Biochemist: A tyrosine in a short loop between two cysteine-bearing strands marks this site on a DUF4280 domain-containing protein from Acinetobacter.

The target is: MIRTLFLSLLLASPLTYAANWSCKNHDFEIYCGARGCEINQENFTPMYIQLQQAGELKVCAYSACWSGQAKILYDRQHLLASANELAMDGQKDIAANFILAINENNQTGFIQGEGFAMPVQCEPEK

The starting antibody Fv is: VH: EVQLVQSGAEVKKPGASVKVSCKASGYTITRYATHWVRQAPGQGLEWIGYILLRYGATTYARKFQGRVTMTADTSTSTVYMELSSLRSEDTAVYYCARDPHDIGFALYYWGQGTLVTVSS VL: DVQVTQSPSSLSASVGDRVTITCRSSQSSPWSFDKLFLSWYLHKPGKAPQLLIYEASSRASGVPDRFSGSGSGTDFTLTISSLQPEDFATYYCQQYDDGPYTFGQGTKVEIK

Predicted structure:
Amino acid sequence: MIRTLFLSLLLASPLTYAANWSCKNHDFEIYCGARGCEINQENFTPMYIQLQQAGELKVCAYSACWSGQAKILYDRQHLLASANELAMDGQKDIAANFILAINENNQTGFIQGEGFAMPVQCEPEK
Amino acid sequence: EVQLVQSGAEVKKPGASVKVSCKASGYTITRYATHWVRQAPGQGLEWIGYILLRYGATTYARKFQGRVTMTADTSTSTVYMELSSLRSEDTAVYYCARDPHDIGFALYYWGQGTLVTVSS
Amino acid sequence: DVQVTQSPSSLSASVGDRVTITCRSSQSSPWSFDKLFLSWYLHKPGKAPQLLIYEASSRASGVPDRFSGSGSGTDFTLTISSLQPEDFATYYCQQYDDGPYTFGQGTKVEIK
């Protein structure tokens, strides 16, 4: 049973052809700090996120980007990316951890890291 | 109204340092990267680096690595760029600049420029 | 490091001419953000640079509609549909690439 389930997961991957994902939220920003969470709808820089099929993750905010390798877990309809110590513009001393989740069926996602905790709209890109 | 006002012109000798200030108003300097760009006589625009206080980030162009330091004083809303070991080719107009709040990776707001002259 | 090359380095034109300036990156971004990272500036002696186009094709606030940008990948174009007297200046493209902001070497547009 366990080995058959593992093999079935591997065979299902070709139909969804490994894709890059691009995610963003132009409607609002949610930031949570020690004193609580804030929603900004007018005075924020939209976050841009891209996940490469090989696991490279880039998270851009305020004209700078964290980038590096993520560990990807595919679990049914979800793509989960966990990235630790992503460097900001190549600076290892300014590193961040991010978690990105993507629901492939409805193309919605969630980004968490550096105080951000918010939904995003995603698109597959080939 | 966003404004960037820079310190006045400077004349320096080779080997000295210069520290140019950029006083910001109309926004919170910790939320946006402040960039520095220069133009030497007869030359193009040259990006020097940025400081982004929100994340404690500085990024310098490879050419300036080791000679440039960017700092800020949030209490006076002022960003500084210090260039050390000056050479005659560092004679240029130095600009501070900022992106607009609703897009990234472009420079919309500019200071008036600061002429730094390095004379032998 | 990514290099950004403009063409031509200079040109002569008359008022009313259509002017086209190209910007080529030595490497396309592997990211779908390539347009996000490209902008165009106008620069006149004694004045600060002025942002014309951001995100490859979007006009900055207050920029006349005779200025337009296009392109993707490694090749981008600034077009001035009908050159005006105030448009004689030096034009720069600029690209962000994982930290560095890189300006092209500039294109000087002069009166014929």

Structural biologist: All structures and effects here come from computed predictions of the interface, not from measurement. Numbering is sequential along each chain. Antibody residues are marked heavy or light, and the rest are the target's.

Biochemist: The first trial is heavy D102N, in CDR-H3, where the aspartate grazes F44 and P46. What happens?

Structural biologist: It is predicted to improve binding and becomes the current lead. The asparagine rests on F44, their backbones hydrogen-bond, and heavy Y32 also bonds to the F44 backbone. A neutral amide probably suits this loop better than a charge.

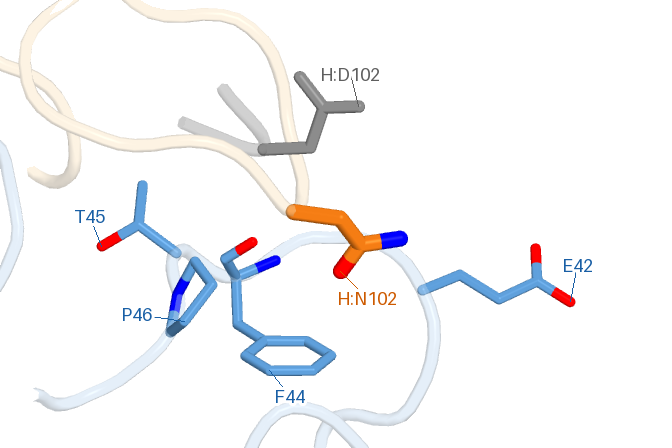
Heavy D102N near E42, F44, T45 and P46, with the old side chain gray, the new one orange and target residues blue. Dashes in these pictures mark polar contacts in a single prediction; some don't hold up in repeat predictions, and the text doesn't count them.

Biochemist: What about heavy R31L + heavy N102P + light Y101A? The old residues bond to the backbones of N43, F44 and S63, respectively.

Structural biologist: The set is predicted to be strongly deleterious. No reliable pose emerges, so I can only suspect the removal of hydrogen-bond donors.

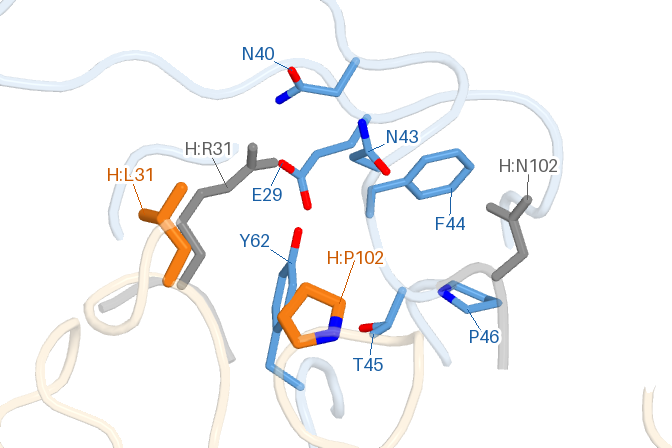
Heavy N102P + heavy R31L, laid onto the earlier design's pose, near E29, N43, F44 and Y62.

Biochemist: And heavy H101F + light S32T + light G99N? The histidine skims E42 through F44, the serine bonds to E125, and the glycine brushes D89.

Structural biologist: They are predicted to impair binding severely. Phenylalanine meets N43, threonine touches N20 and E125 without the hydrogen bond, and asparagine stays marginal. Light Y96 also loses its bond to D89. Lost polar contacts may matter, but no substitution is isolated.

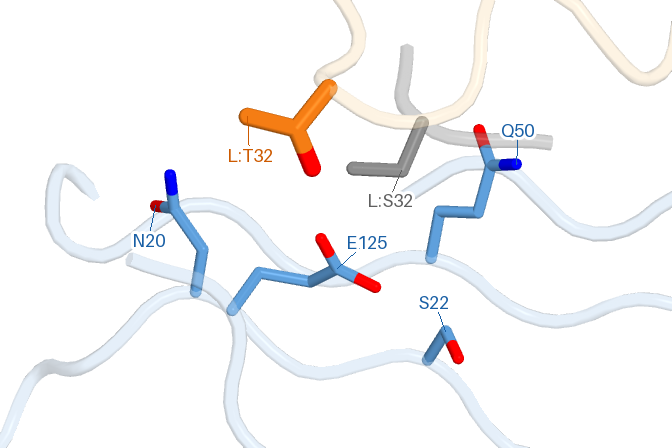
Light S32T with N20, S22, Q50 and E125.

Biochemist: Next is heavy L52Y + heavy H101D + light F33M. The CDR-H2 leucine touches Y62, the histidine skims the F44 loop, and the CDR-L1 phenylalanine covers Y48, I49 and Q50.

Structural biologist: This is predicted to be beneficial, and all three join the current lead. Tyrosine lies against S63 and A64, aspartate grazes Y62, and methionine keeps the ring's partners while adding K58 and C60. Its flexibility may help it span the strands, although credit is shared and the earlier bonds gained at F44 disappear.

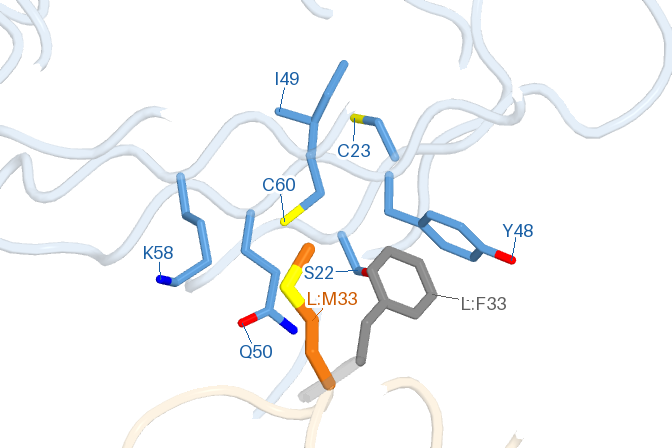
Light F33M with Y48, I49, Q50, K58 and C60.

Biochemist: Light F37 sits against C60 and C65. What does light F37W do?

Structural biologist: It is predicted to be neutral, so the current lead stays. Tryptophan makes no lasting target contact, suggesting that those contacts contribute little.

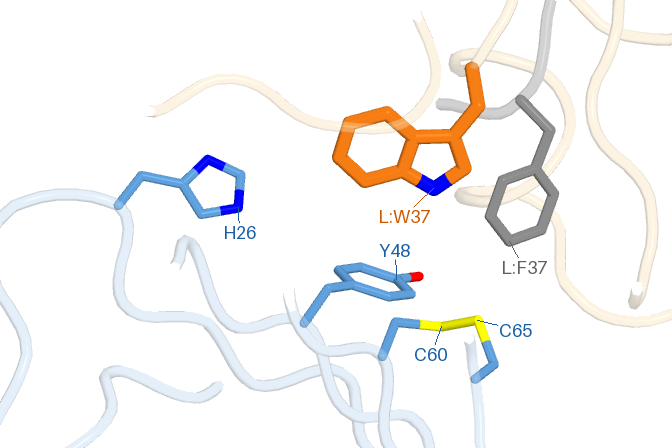
Light F37W with H26, Y48, C60 and C65.

Biochemist: And light P100A, at a CDR-L3 proline with no stable target contact?

Structural biologist: Binding is predicted to improve, and the substitution is carried forward. Alanine makes no stable contact either. Heavy Y50 loses its bond to D89, heavy R54 loses its salt bridge to E29, and light D98 nears the like-charged D89, so the contacts don't explain the gain.

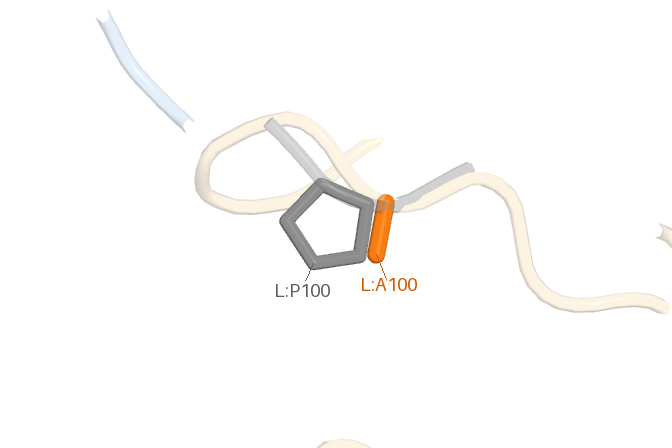
Light P100A, with no target residue close enough to draw.

Biochemist: Heavy R98, at the base of CDR-H3, only brushes Y62. How does heavy R98Y fare?

Structural biologist: It is predicted to be highly deleterious. Tyrosine finds no steady partner, heavy D99 and heavy P100 lose contacts with Y62, and heavy N102 loses a bond to F44. The arginine may support the loop's shape.

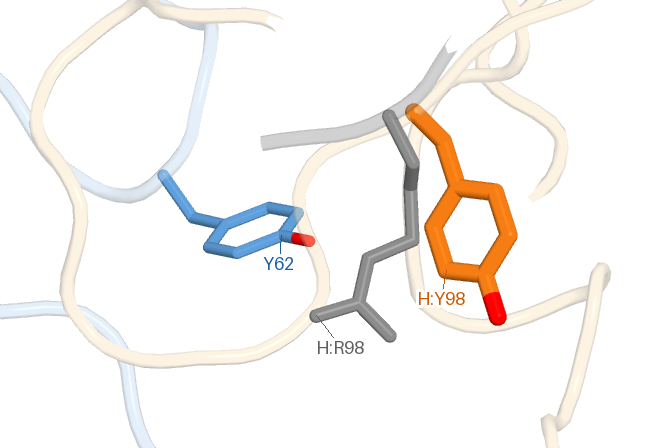
Heavy R98Y with Y62.

Biochemist: Take heavy Y32W + heavy F105K + light M33E. The tyrosine touches Y62, the phenylalanine nestles among Y48, C60, Y62, S63 and C65, and the methionine spans the strands.

Structural biologist: Together they are predicted to impair binding. Tryptophan adds contacts from N43 to T45, lysine touches Y48 and bonds to the Y62 backbone, and glutamate forms a salt bridge with K24 but approaches E125. Both charged residues leave C60, so lost nonpolar packing may outweigh the new bonds.

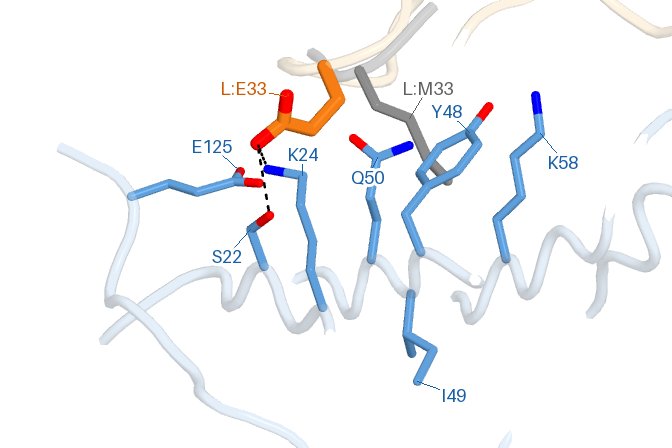
Light M33E with S22, K24, Y48, Q50 and E125.

Biochemist: What of heavy A57V + heavy N102F + light M33F? Besides that methionine, these replace an alanine on M88 and an asparagine now bonded to the E42 and F44 backbones.

Structural biologist: A large impairment of binding is predicted. Valine keeps M88, but heavy F102 merely skims the loop, and light F33 shifts toward S22 and E125. Either the lost bonds or the reduced strand coverage could be responsible.

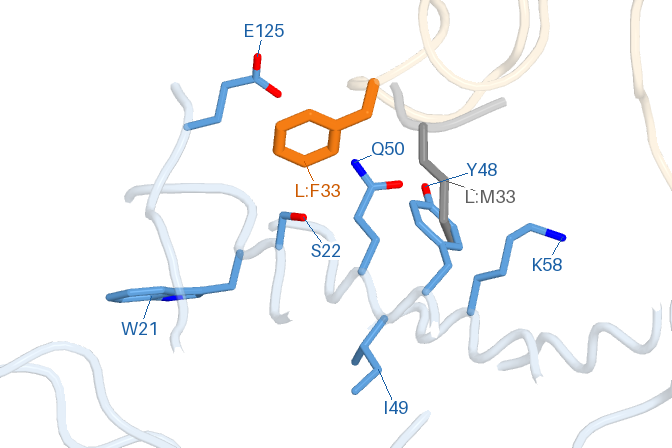
Light M33F with S22, Y48, Q50, K58 and E125.

Biochemist: And heavy N102G alone? Along with those E42 and F44 bonds, the asparagine's own backbone bonds to Y62.

Structural biologist: That is predicted to be strongly deleterious. Glycine retains the Y62 bond but loses E42 and F44, which points to the amide side chain as the loop's anchor.

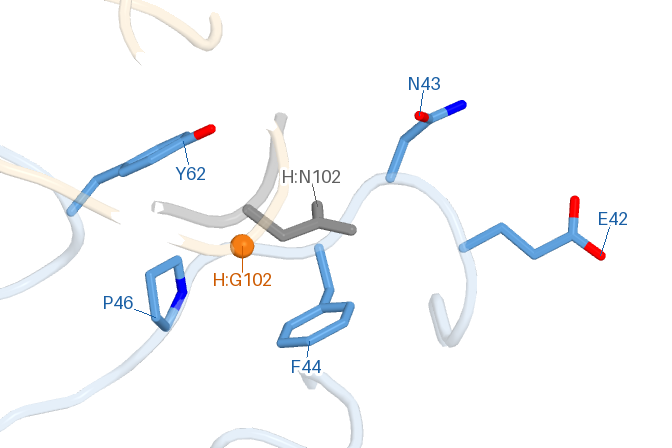
Heavy N102G with E42, F44 and Y62.

Biochemist: How about heavy N102R + light W31M + light M33L? The asparagine holds the F44 loop, the methionine spans the strands, and the tryptophan lies across Q50, Q52, E56, L57 and K58.

Structural biologist: The combination is predicted to be deleterious. Arginine keeps F44 packing and bonds to the Q41 backbone, perhaps partly compensating. Light M31 hardly engages, and leucine reaches only Q50 and K58, so thinner strand packing is a plausible cost.

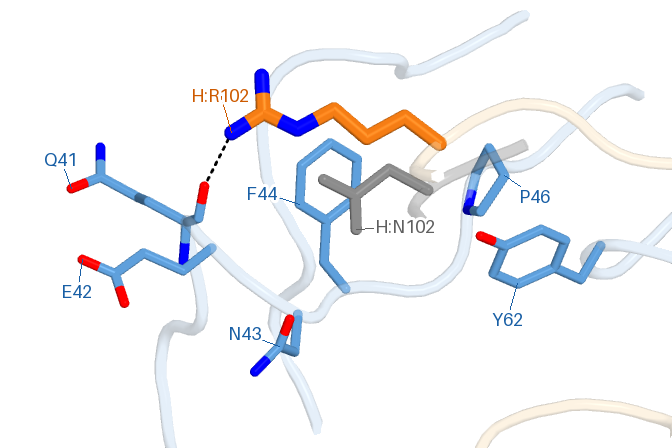
Heavy N102R with Q41, E42, F44 and Y62.

Biochemist: Then heavy D99W + light W31Q + light M33N? The aspartate touches Y62 and bonds to S63, while the light pair covers the strands.

Structural biologist: These are predicted to impair binding greatly. Heavy W99 preserves the aspartate's contacts, but glutamine only grazes the surface, and asparagine trades most of methionine's packing for bonds to S22, Y48 and E125. The strands seem to prefer broad nonpolar contact.

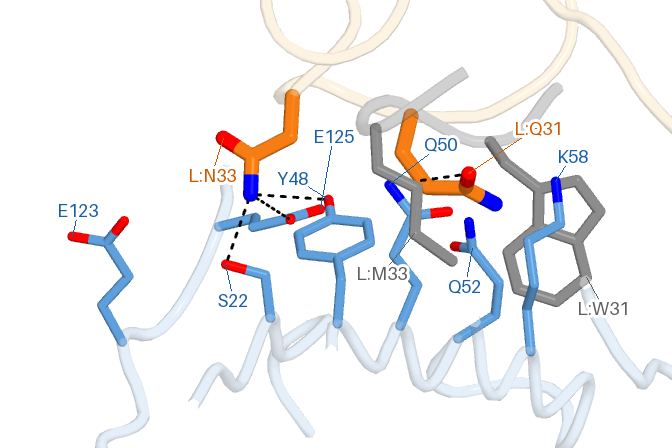
Light M33N + light W31Q with S22, Y48, Q50, Q52 and E125.

Biochemist: Consider light S32G + light E55L + light Y101A. The serine bonds to Q50 and E125, the glutamate bonds to Y48, and the tyrosine now just brushes S63.

Structural biologist: The predicted effect is severely deleterious, and the antibody cannot be placed with confidence. Removing side-chain hydrogen bonds is a possible cause, but I cannot apportion it.

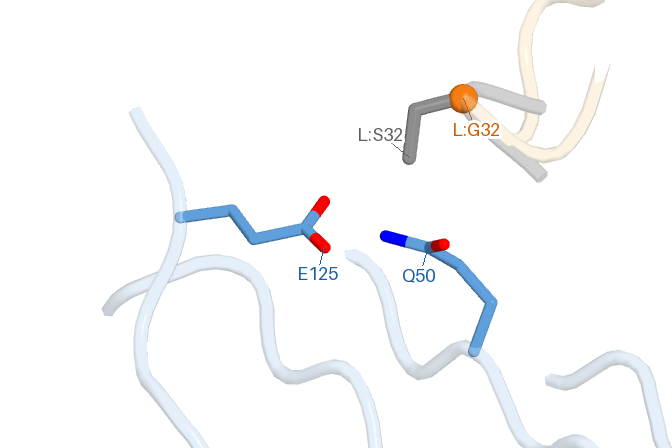
Light S32G with Q50 and E125.

Biochemist: Heavy D101H + heavy N102D + light M33F restores starting residues where the current lead grazes Y62, holds the F44 loop and spans the strands. What follows?

Structural biologist: It is predicted to impair binding sharply. Histidine has no steady contact, aspartate loses the loop bonds, and phenylalanine meets Q50, Q52 and K58 but misses Y48 and C60. That fits the earlier preferences without separating them.

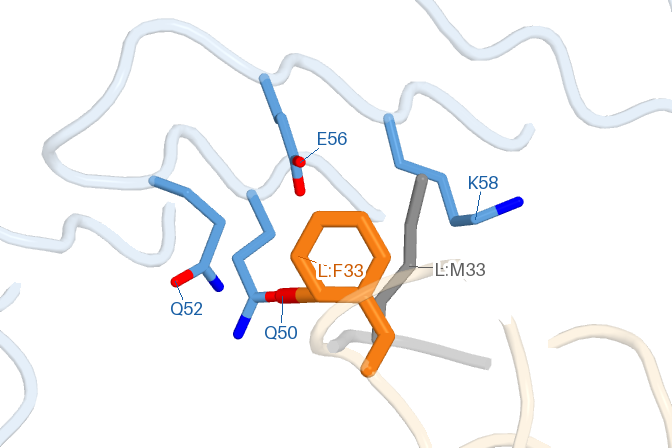
Light M33F, with the old binder laid onto the new pose, near Q50, Q52, E56 and K58.

Biochemist: Heavy I103 lightly touches P46, Y48 and Y62. What about heavy I103M?

Structural biologist: It is predicted to be deleterious. Methionine grazes the same residues, so the contacts offer no explanation.

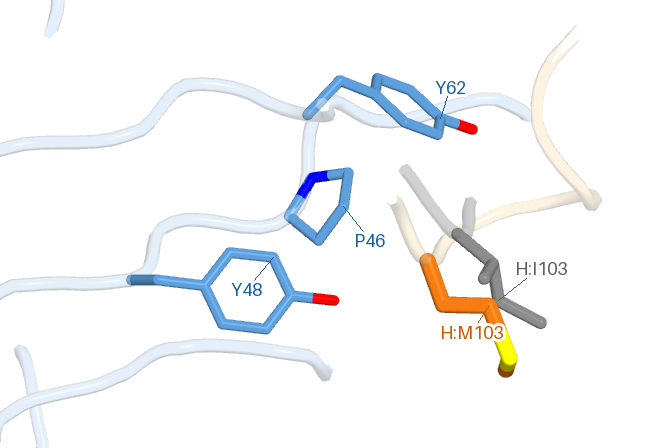
Heavy I103M with P46, Y48 and Y62.

Biochemist: And heavy G104Y, where the glycine backbone bonds to Y48?

Structural biologist: This is predicted to impair binding severely. Tyrosine makes extensive contact with T45, P46, Y48, C60 and Y62, yet heavy D99 and heavy P100 lose their Y62 contacts, and heavy N102 its E42 bond. The added bulk probably displaces CDR-H3.

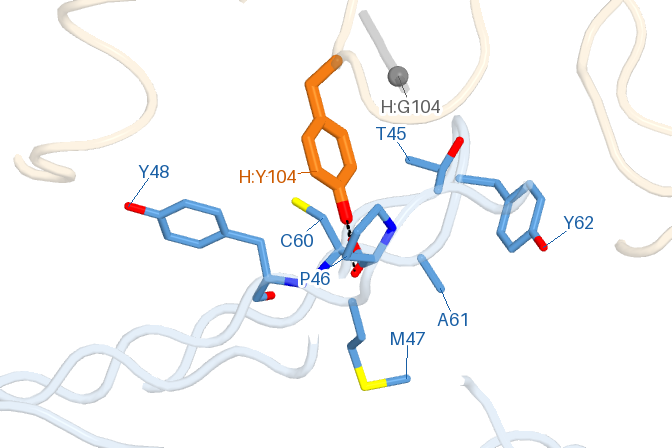
Heavy G104Y with T45, P46, Y48, C60 and Y62.

Biochemist: Which design comes out best overall?

Structural biologist: The one carrying heavy L52Y + heavy H101D + heavy D102N + light F33M + light P100A. It is predicted to improve binding greatly over the start, with a confidently modelled interface.

Its sequence is: VH: EVQLVQSGAEVKKPGASVKVSCKASGYTITRYATHWVRQAPGQGLEWIGYIYLRYGATTYARKFQGRVTMTADTSTSTVYMELSSLRSEDTAVYYCARDPDNIGFALYYWGQGTLVTVSS VL: DVQVTQSPSSLSASVGDRVTITCRSSQSSPWSMDKLFLSWYLHKPGKAPQLLIYEASSRASGVPDRFSGSGSGTDFTLTISSLQPEDFATYYCQQYDDGAYTFGQGTKVEIK

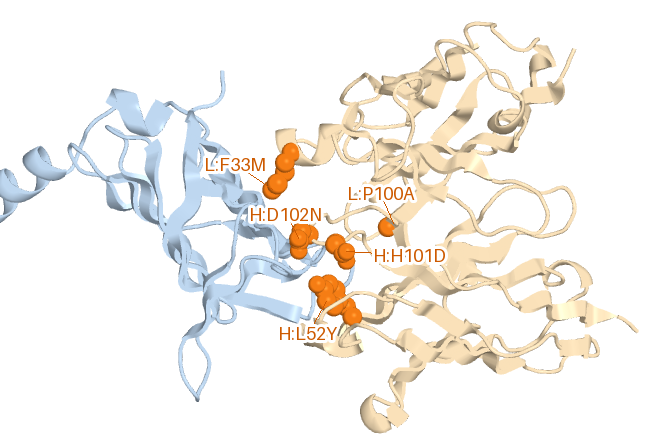
The whole final complex, with the target pale blue, the binder pale orange and side chains that differ from the start as orange spheres.

Biochemist: So what does this target want from a binder?

Structural biologist: In CDR-H3, the predictions favor a neutral amide at heavy 102 for the E42 and F44 backbones, glycine at heavy 104, and retaining heavy R98 and heavy I103 despite their sparse contacts. Alanine is also preferred to proline at light 100.

With less certainty, since these changed only in combinations, they favor an aromatic ring at heavy 105 against Y48, Y62 and the cysteines, tryptophan at light 31 and flexible, nonpolar methionine at light 33 across the strands, and hydrogen bonding from light S32 and light E55. They argue against polar replacements at those packing positions, and against bulk that adds contacts while loosening CDR-H3's hold on Y62 and the F44 loop.